The binder covers a patch on a bacterial B12-binding domain-containing protein, made of helical surface and neighbouring loops, with greasy and polar side chains close together. The binder itself is a 91-residue miniprotein.

Target sequence: MAHSSRAVLQGRVLIGTVRGDIHDIGKTLVSILLSANGFQVDDLGVDVSVERFVEEAAAVDADLVCASALLSTTMGDQRKLVAEVRNAGLKAKVLVGGTPVSLAWAREIGADGFAENAVAAVAAAQSALRC

Starting binder: NEESEEERKERELERLKELFIKFLDKLDDYVKGDDLDERELREAKEAFKAFDEILRENFGFTEEEIREFRREALSKFDDEFREFLEEKFGL

Predicted starting complex, target first:
Amino acid sequence: MAHSSRAVLQGRVLIGTVRGDIHDIGKTLVSILLSANGFQVDDLGVDVSVERFVEEAAAVDADLVCASALLSTTMGDQRKLVAEVRNAGLKAKVLVGGTPVSLAWAREIGADGFAENAVAAVAAAQSALRC
Amino acid sequence: NEESEEERKERELERLKELFIKFLDKLDDYVKGDDLDERELREAKEAFKAFDEILRENFGFTEEEIREFRREALSKFDDEFREFLEEKFGL
């Protein structure tokens, strides 16, 4: 039975930082702003493997997967995540962000959206699900 | 179990307060661990601005109500952390 909660009017979001990242101030802010804008947010925390992202996204039937990378050396997991979400056949759109992450990088890896800050992340999430 | 608009906003405000306290708690951990770099300071400044904007735009808070919201949340933290916030963020 479908839920009638207002918490899922905008969609269900799974968020985390990729493996090797332990600072989560920006991710926490994105989670807060998405929640305030009507998204249901499941926060996986930090140091999240691509496998964990994919498994959890499937388990909750996520509409969005938001992955932040705060080090240039950990951005490769964002590429792998985009590929693995697609390979798994999940409906989820993939958004990427983080200090070293650029629009050019997001386009290169085939991400469904990019946000340079938490305010932009809300707009990107809304845009990704309206397509 | 239907919820009025006022009850929904009250629940959402309580959730926002819980998220803000969680953010402060994590920030306090970093401050006491002496591992907060310039990037993290910048991100924390943006976080405080975004909380203010949510309170202002989504809940109609005045600046005085925003200060009281922050004061209430910060009451759970020690003087060292509050002094750090005043010095670094003007809070």
């Amino acid at each position: 039975m479908a839920h009638s909660s207002r918490a899922v009017l905008q969609g269900r979001v799974l968020i985390g930082t990729v493996r090797g990242d332990i600072h989560d101030i920006g991710k926490t802010l994105v989670s807060i702003l998405l929640s305030a804008n009507g998204f249901q947010v499941d926060d996986l925390g930090v140091d999240v493997s691509v496998e964990r992202f994919v498994e959890e996204a499937a388990a909750v039937d996520a509409d969005l997967v938001c992955a932040s990378a705060l080090l240039s050396t950990t951005m490769g997991d964002q590429r792998k995540l985009v590929a693995e979400v697609r390979n798994a056949g999940l409906k989820a759109k993939v958004l990427v962000g983080g200090t070293p992450v650029s629009l050019a990088w997001a386009r290169e890896i085939g991400a469904d959206g990019f946000a340079e800050n938490a305010v932009a992340a809300v707009a990107a999430a809304q845009s990704a699900l309206r397509c | 179990n239907e919820e009025s608009e006022e009850e929904r906003k009250e629940r959402e405000l309580e959730r926002l307060k819980e998220l803000f306290i969680k953010f402060l708690d994590k920030l306090d951990d970093y401050v006491k661990g002496d591992d907060l770099d310039e990037r993290e300071l910048r991100e924390a400044k943006e976080a405080f601005k975004a909380f203010d904007e949510i309170l202002r735009e989504n809940f109609g808070f005045t600046e005085e109500e925003i200060r009281e919201f922050r004061r209430e949340a910060l009451s759970k933290f020690d003087d060292e952390f509050r002094e750090f916030l005043e010095e670094k963020f003007g809070l």

Nothing here is measured by experiment: structures and binding effects alike are computed predictions. Each candidate is made from the baseline, the best design so far, and compared with it.

## Candidate 1

Would Asp35Arg, in a binder loop, be a step backward?

Result: No, the prediction is more like standing still. The charge reverses, but neither version settles into a reliable position on the target, so there are no contacts to compare. The starting design remains the baseline.

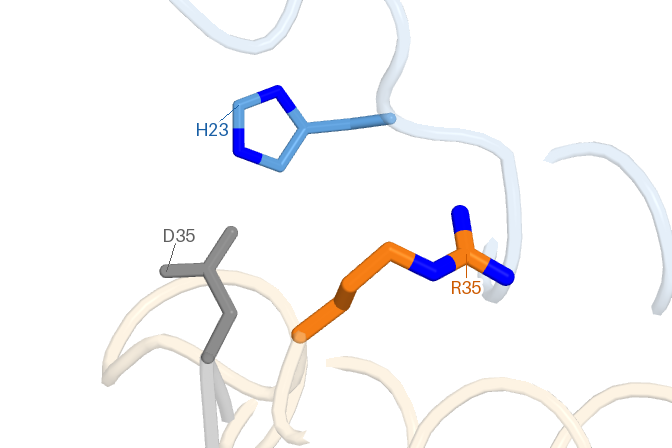
Asp35Arg is shown with target His23, with the old side chain gray, the new one orange and target residues blue. Throughout, dashed lines are the polar contacts of just the one model drawn; the text goes by what most predictions agree on, which may be fewer bonds.

## Candidate 2

What impact does Phe51Lys, in the binder's second helix, have on binding strength?

Result: Predicted strength decreases. A charged chain replaces an aromatic ring, perhaps removing useful greasy surface, but with neither design reliably placed, contacts cannot tell us. We keep Phe51.

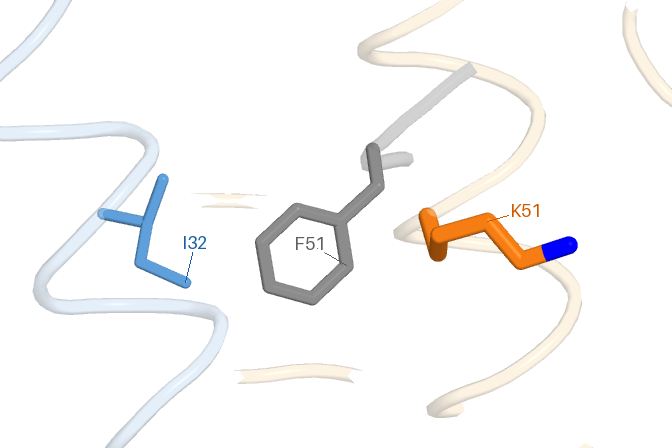
Phe51Lys is shown with target Ile32.

## Candidate 3

How do Asp35Leu, Glu40Asp and Glu46Leu alter the way the binder recognises the target?

Result: Predicted recognition improves, and a credible binding arrangement appears. Loop residue Leu35 grazes target His23. In the second helix, Asp40 rests against target His23 and Ile25, and Leu46 against target Asn117. Shedding two negative charges and shortening a third acidic side chain may ease the approach to this partly greasy surface, though we cannot separate the effects. All three mutations enter the baseline.

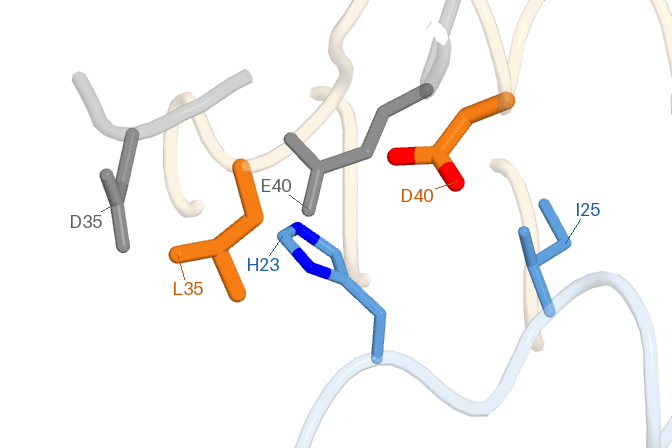
Glu40Asp and Asp35Leu are shown with target His23 and Ile25.

## Candidate 4

Do Leu16Ala, Leu19Ala and Phe23Asp, all in the binder's first helix, leave binding unchanged?

Result: No, predicted binding goes down sharply. In the baseline, Leu16 brushes target Ala36, Leu19 lies against target Ile32, Ser35 and Ala36, and Phe23 meets target Leu29. The candidate has no reliable placement. Trimming two leucines and putting a charge beside a target leucine plausibly spoils a hydrophobic face, so the baseline stands.

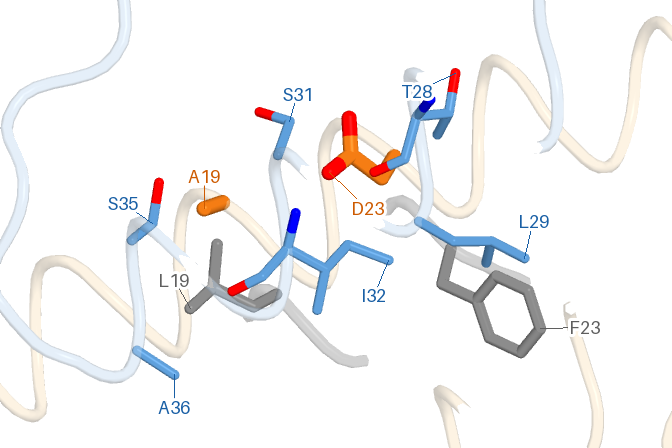
Phe23Asp and Leu19Ala are shown with target Thr28, Leu29, Ser31, Ile32, Ser35 and Ala36.

## Candidate 5

Would Leu19Met with Leu27Arg be a step backward?

Result: Yes, predicted binding worsens greatly. These first-helix leucines cover target Ile32, Ser35 and Ala36 (Leu19) and target Ile25 (Leu27), and without them the binder's position becomes uncertain. Methionine stays greasy, whereas arginine brings charge to a hydrophobic contact. That makes arginine a suspect, but either change could be responsible. Neither is kept.

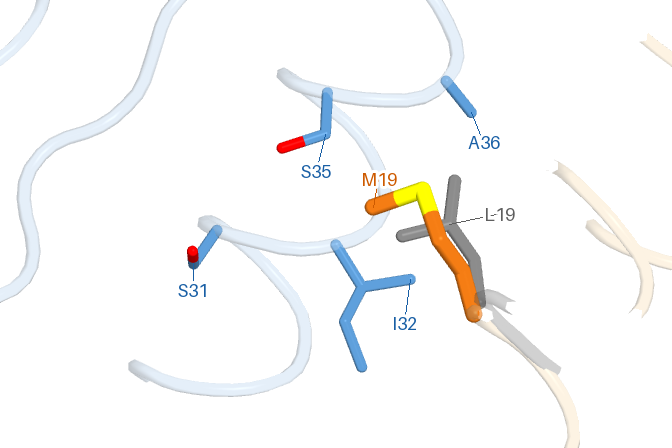
Leu19Met, laid onto the earlier design's pose, is shown with target Ser31, Ile32, Ser35 and Ala36.

## Candidate 6

What is the impact of Leu35Ile and Ala50Asn on binding strength?

Result: Predicted strength is essentially unaffected. Ile35 grazes target His23 as leucine does, and Asn50, in the second helix, keeps alanine's contact with target Leu33. Target Ile32 meanwhile trades binder Leu19 for binder Phe23. Much the same surface stays covered, which may explain the tie. The baseline stays as it is.

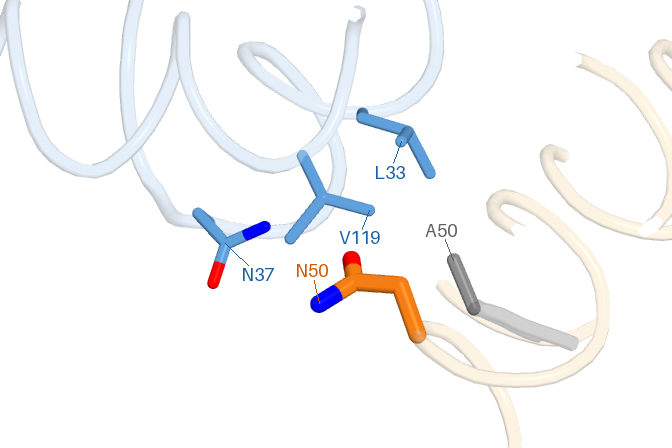
Ala50Asn is shown with target Leu33, Asn37 and Val119.

## Candidate 7

How do Arg15Leu, Arg39Met and Asp40Asn alter recognition of the target?

Result: Predicted recognition worsens. In the baseline, first-helix Arg15 just reaches target Ser35, while in the second helix Arg39 lies against target Thr99 and Asp40 against target His23 and Ile25. With all three charges removed, no dependable arrangement emerges. The polar target loops may prefer charged partners, but no single mutation is isolated. We discard the set.

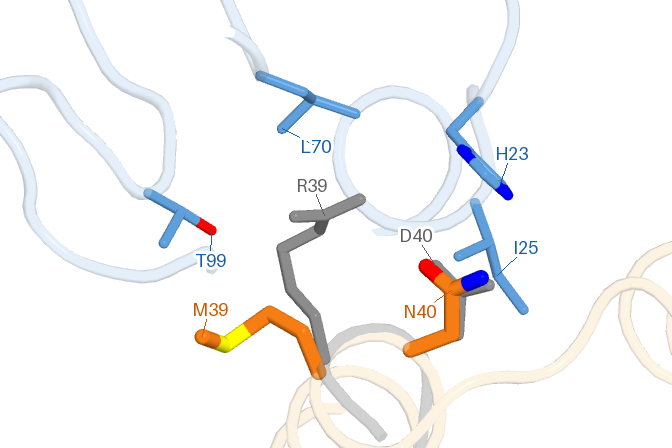
Arg39Met and Asp40Asn, laid onto the earlier design's pose, are shown with target His23, Ile25, Leu70 and Thr99.

## Candidate 8

Do Asp37Asn, Arg39Met and Ala50Leu leave binding unchanged?

Result: No, predicted binding goes down. Loop residue Asp37 lightly touches target His23 in the baseline, Arg39 meets target Thr99, and Ala50 meets target Leu33. The candidate cannot be placed with confidence. Methionine lacks arginine's hydrogen-bonding tip and leucine needs more room than alanine, so we have several possible causes. The baseline holds.

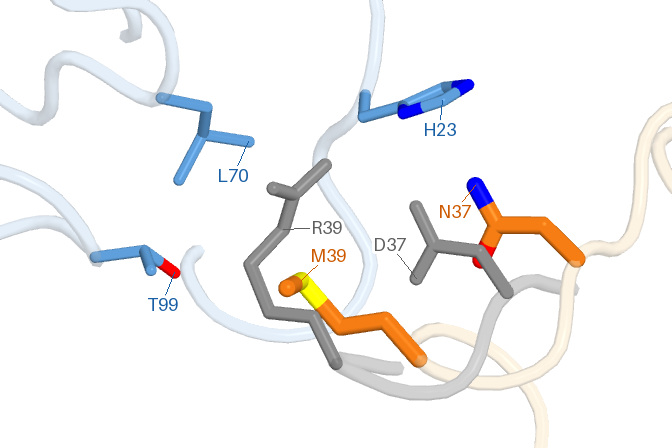
Arg39Met and Asp37Asn are shown with target His23, Leu70 and Thr99.

## Candidate 9

Would Phe23Tyr with Arg39Ile be a step backward?

Result: Yes, predicted binding worsens, and the binder loses its defined position. Tyrosine adds a hydroxyl where Phe23 meets target Leu29, and isoleucine puts a short greasy group where Arg39 reaches target Thr99. Every candidate so far that replaces Arg39 fares worse, which suggests it matters, though each carries other changes. Neither mutation is kept.

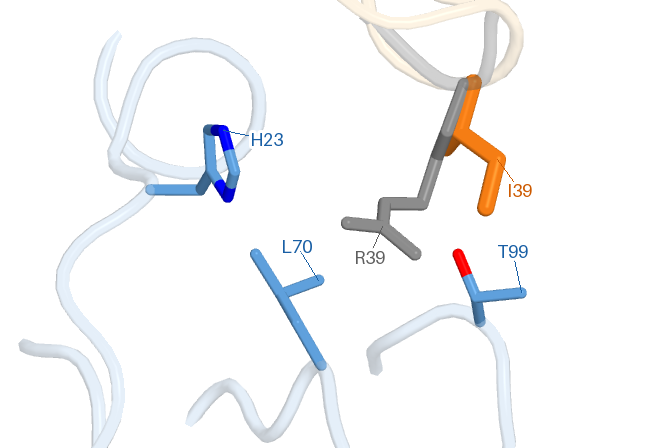
Arg39Ile, laid onto the earlier design's pose, is shown with target His23, Leu70 and Thr99.

## Candidate 10

What impact does Lys26Arg, in the first helix, have on binding strength?

Result: Predicted strength decreases. Lys26 forms a salt bridge with target Asp24 and lays its chain against target Ile25 and Thr28. Arginine keeps the charge, yet no reliable placement remains. We can infer that charge alone is not enough, and that lysine's slimmer tip may fit better. Lys26 stays.

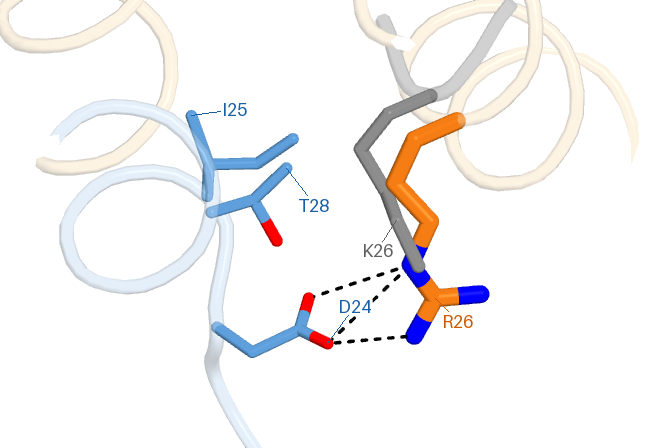
Lys26Arg is shown with target Asp24, Ile25 and Thr28.

## Candidate 11

How do Arg15Ala, Leu27Arg and Leu36Ala alter recognition?

Result: Predicted recognition worsens greatly, leaving the binder's position unresolved. In the baseline, Arg15 brushes target Ser35, while Leu27 presses on target Ile25 and loop residue Leu36 skims it. Both candidates containing Leu27Arg fall a long way, consistent with target Ile25 needing greasy cover, although neither tests that mutation alone. The baseline stands.

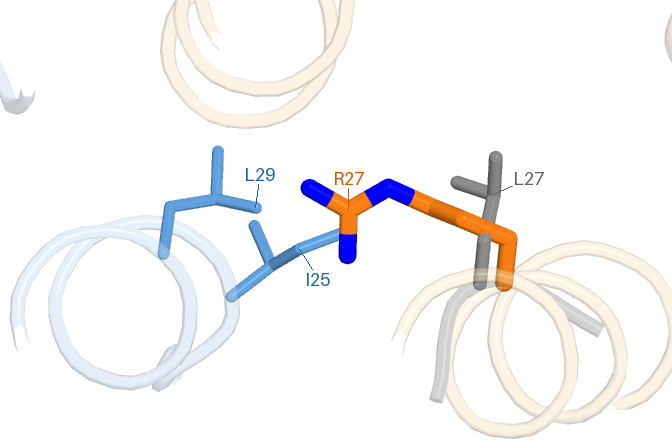
Leu27Arg, laid onto the earlier design's pose, is shown with target Ile25 and Leu29.

## Candidate 12

Do Lys22Phe, Lys26Ile and Phe51Tyr leave binding unchanged?

Result: No, predicted binding goes down steeply, with no trustworthy arrangement left. Isoleucine cannot replace the salt bridge from Lys26 to target Asp24. Around target Ile32, the light touch of first-helix Lys22 gives way to a bulky ring, and the packing residue Phe51 gains a hydroxyl. Any of these could contribute, and none is carried forward.

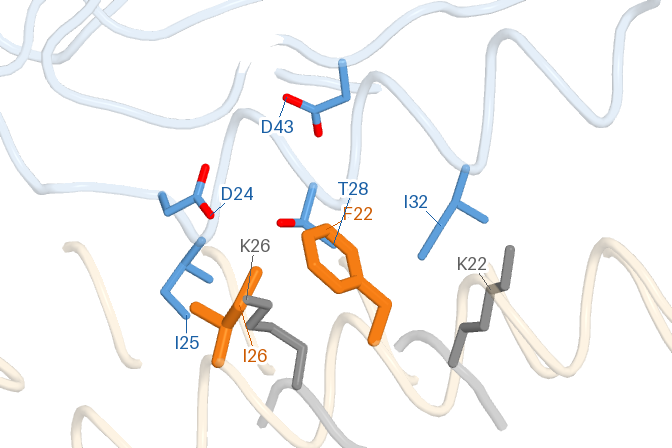
Lys26Ile and Lys22Phe are shown with target Asp24, Ile25, Thr28, Ile32 and Asp43.

## Candidate 13

Would Ala50Leu on its own be a step backward?

Result: Yes, predicted binding worsens. Ala50 sits against target Leu33, but with leucine the binder has no settled position. Since asparagine is tolerated in candidate 6, some growth seems possible, and leucine's larger forked end may simply crowd the site. This mutation could be enough to explain the decline in candidate 8. We keep alanine.

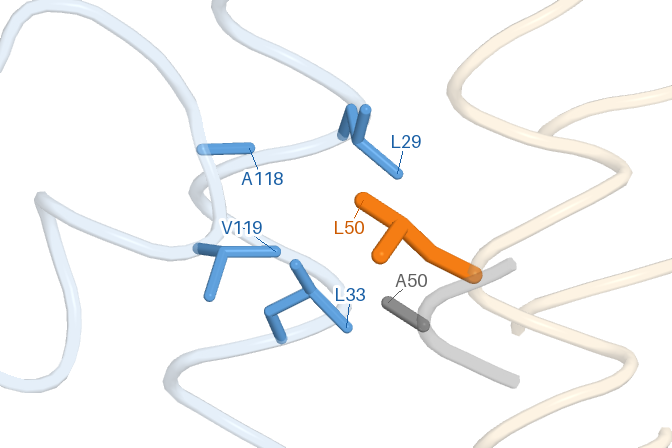
Ala50Leu is shown with target Leu29, Leu33, Ala118 and Val119.

## Candidate 14

What is the impact of Glu2Pro and Asp37Thr on binding strength?

Result: Predicted strength increases greatly. Position 2, at the binder's flexible start, has no lasting target contact before or after, and Thr37 only grazes target His23, as aspartate does. The contacts do not explain the gain. Losing two negative charges or altering loop shape might help, but that is conjecture. Both mutations join the baseline.

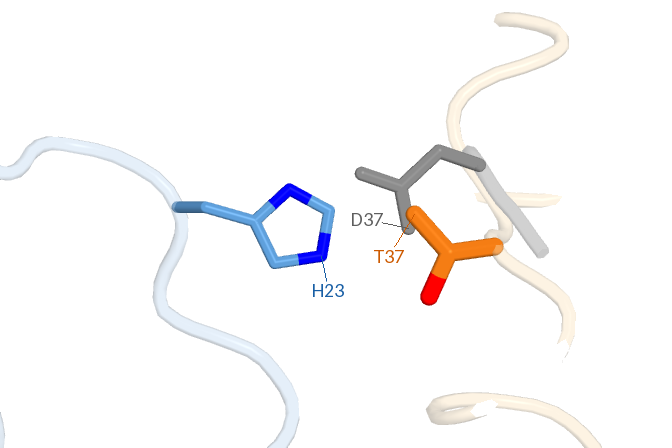
Asp37Thr is shown with target His23.

## Candidate 15

How does Ala44Val, in the second helix, alter recognition?

Result: Predicted recognition improves. Alanine just reaches target Leu29, while valine lightly touches both Ile25 and Leu29. Binder Phe51 also gains a contact with target Leu33. Two extra methyl groups probably fill spare room beside these hydrophobic residues. Val44 enters the baseline.

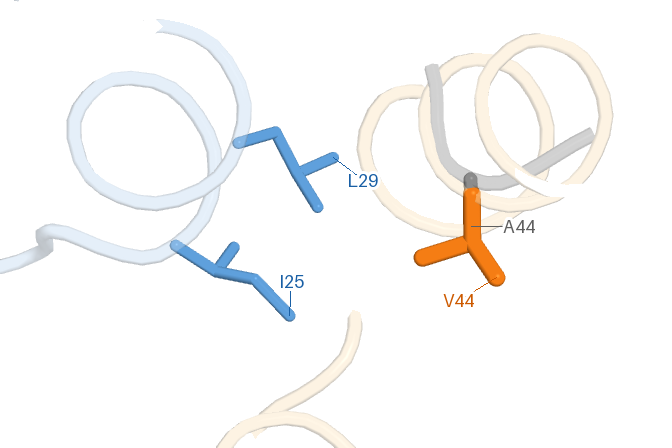
Ala44Val is shown with target Ile25 and Leu29.

## Candidate 16

Do Lys22Arg and Phe23Met leave binding unchanged?

Result: No, predicted binding goes up. Arg22 lies firmly against target Ile32, which lysine only brushes. Met23 keeps the contacts that Phe23 has in this baseline, with target Leu29 and Ile32, while binder Ala47 loses its contact with Leu29. A longer reach at 22 and a flexible greasy chain at 23 may fit more snugly, but the credit is shared. Both are kept.

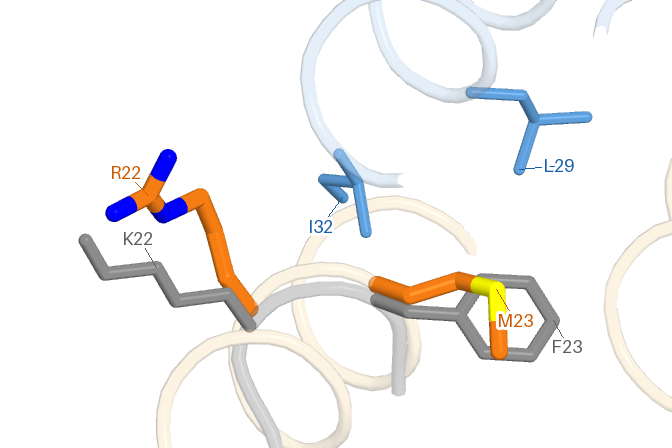
Phe23Met and Lys22Arg are shown with target Leu29 and Ile32.

## What the target wants

Candidate 16 is the best design overall, predicted to bind far better than the start and with a confidently modelled interface. It carries Glu2Pro, Lys22Arg, Phe23Met, Asp35Leu, Asp37Thr, Glu40Asp, Ala44Val and Glu46Leu.

Final binder: NPESEEERKERELERLKELFIRMLDKLDDYVKGDLLTERDLREVKLAFKAFDEILRENFGFTEEEIREFRREALSKFDDEFREFLEEKFGL

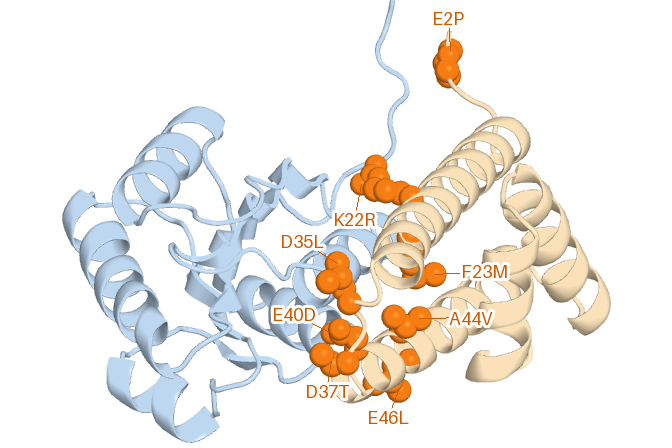
The whole final complex is shown with the target pale blue, the binder pale orange and side chains that differ from the start as orange spheres.

The predictions favor hydrophobic cover along the target helix running from Ile25 to Ala36. Binder Leu19 covers target Ser35 and Ala36, Met23 covers Leu29 and Ile32, and Phe51 covers Ile32 and Leu33. The long chain of binder Arg22 also rests on target Ile32. Modest side chains suit binder positions 44 and 50: valine near target Ile25 and Leu29, and alanine against target Leu33.

At the target loops, the predictions favor well-placed polar partners. Binder Lys26 forms its salt bridge with target Asp24. Binder Tyr30 hydrogen-bonds to that residue and its backbone while resting on target His23 and Ile25, and binder Asp40 hydrogen-bonds to His23. Binder Arg39 hydrogen-bonds to target Thr99 and the Glu116 backbone. Binder Glu43 hydrogen-bonds to the target Ala118 backbone and joins binder Leu46 against target Asn117. Tyr30 and Glu43 are never mutated, so their roles rest on the modelled structure alone.

As single changes to the binder, the predictions disfavor arginine at 26, leucine at 50 and lysine at 51. Less certainly, because the evidence comes from combined mutations, they argue against charge at 23 or 27, trimming the first-helix leucines, and replacing Lys26 or Arg39 with greasy side chains.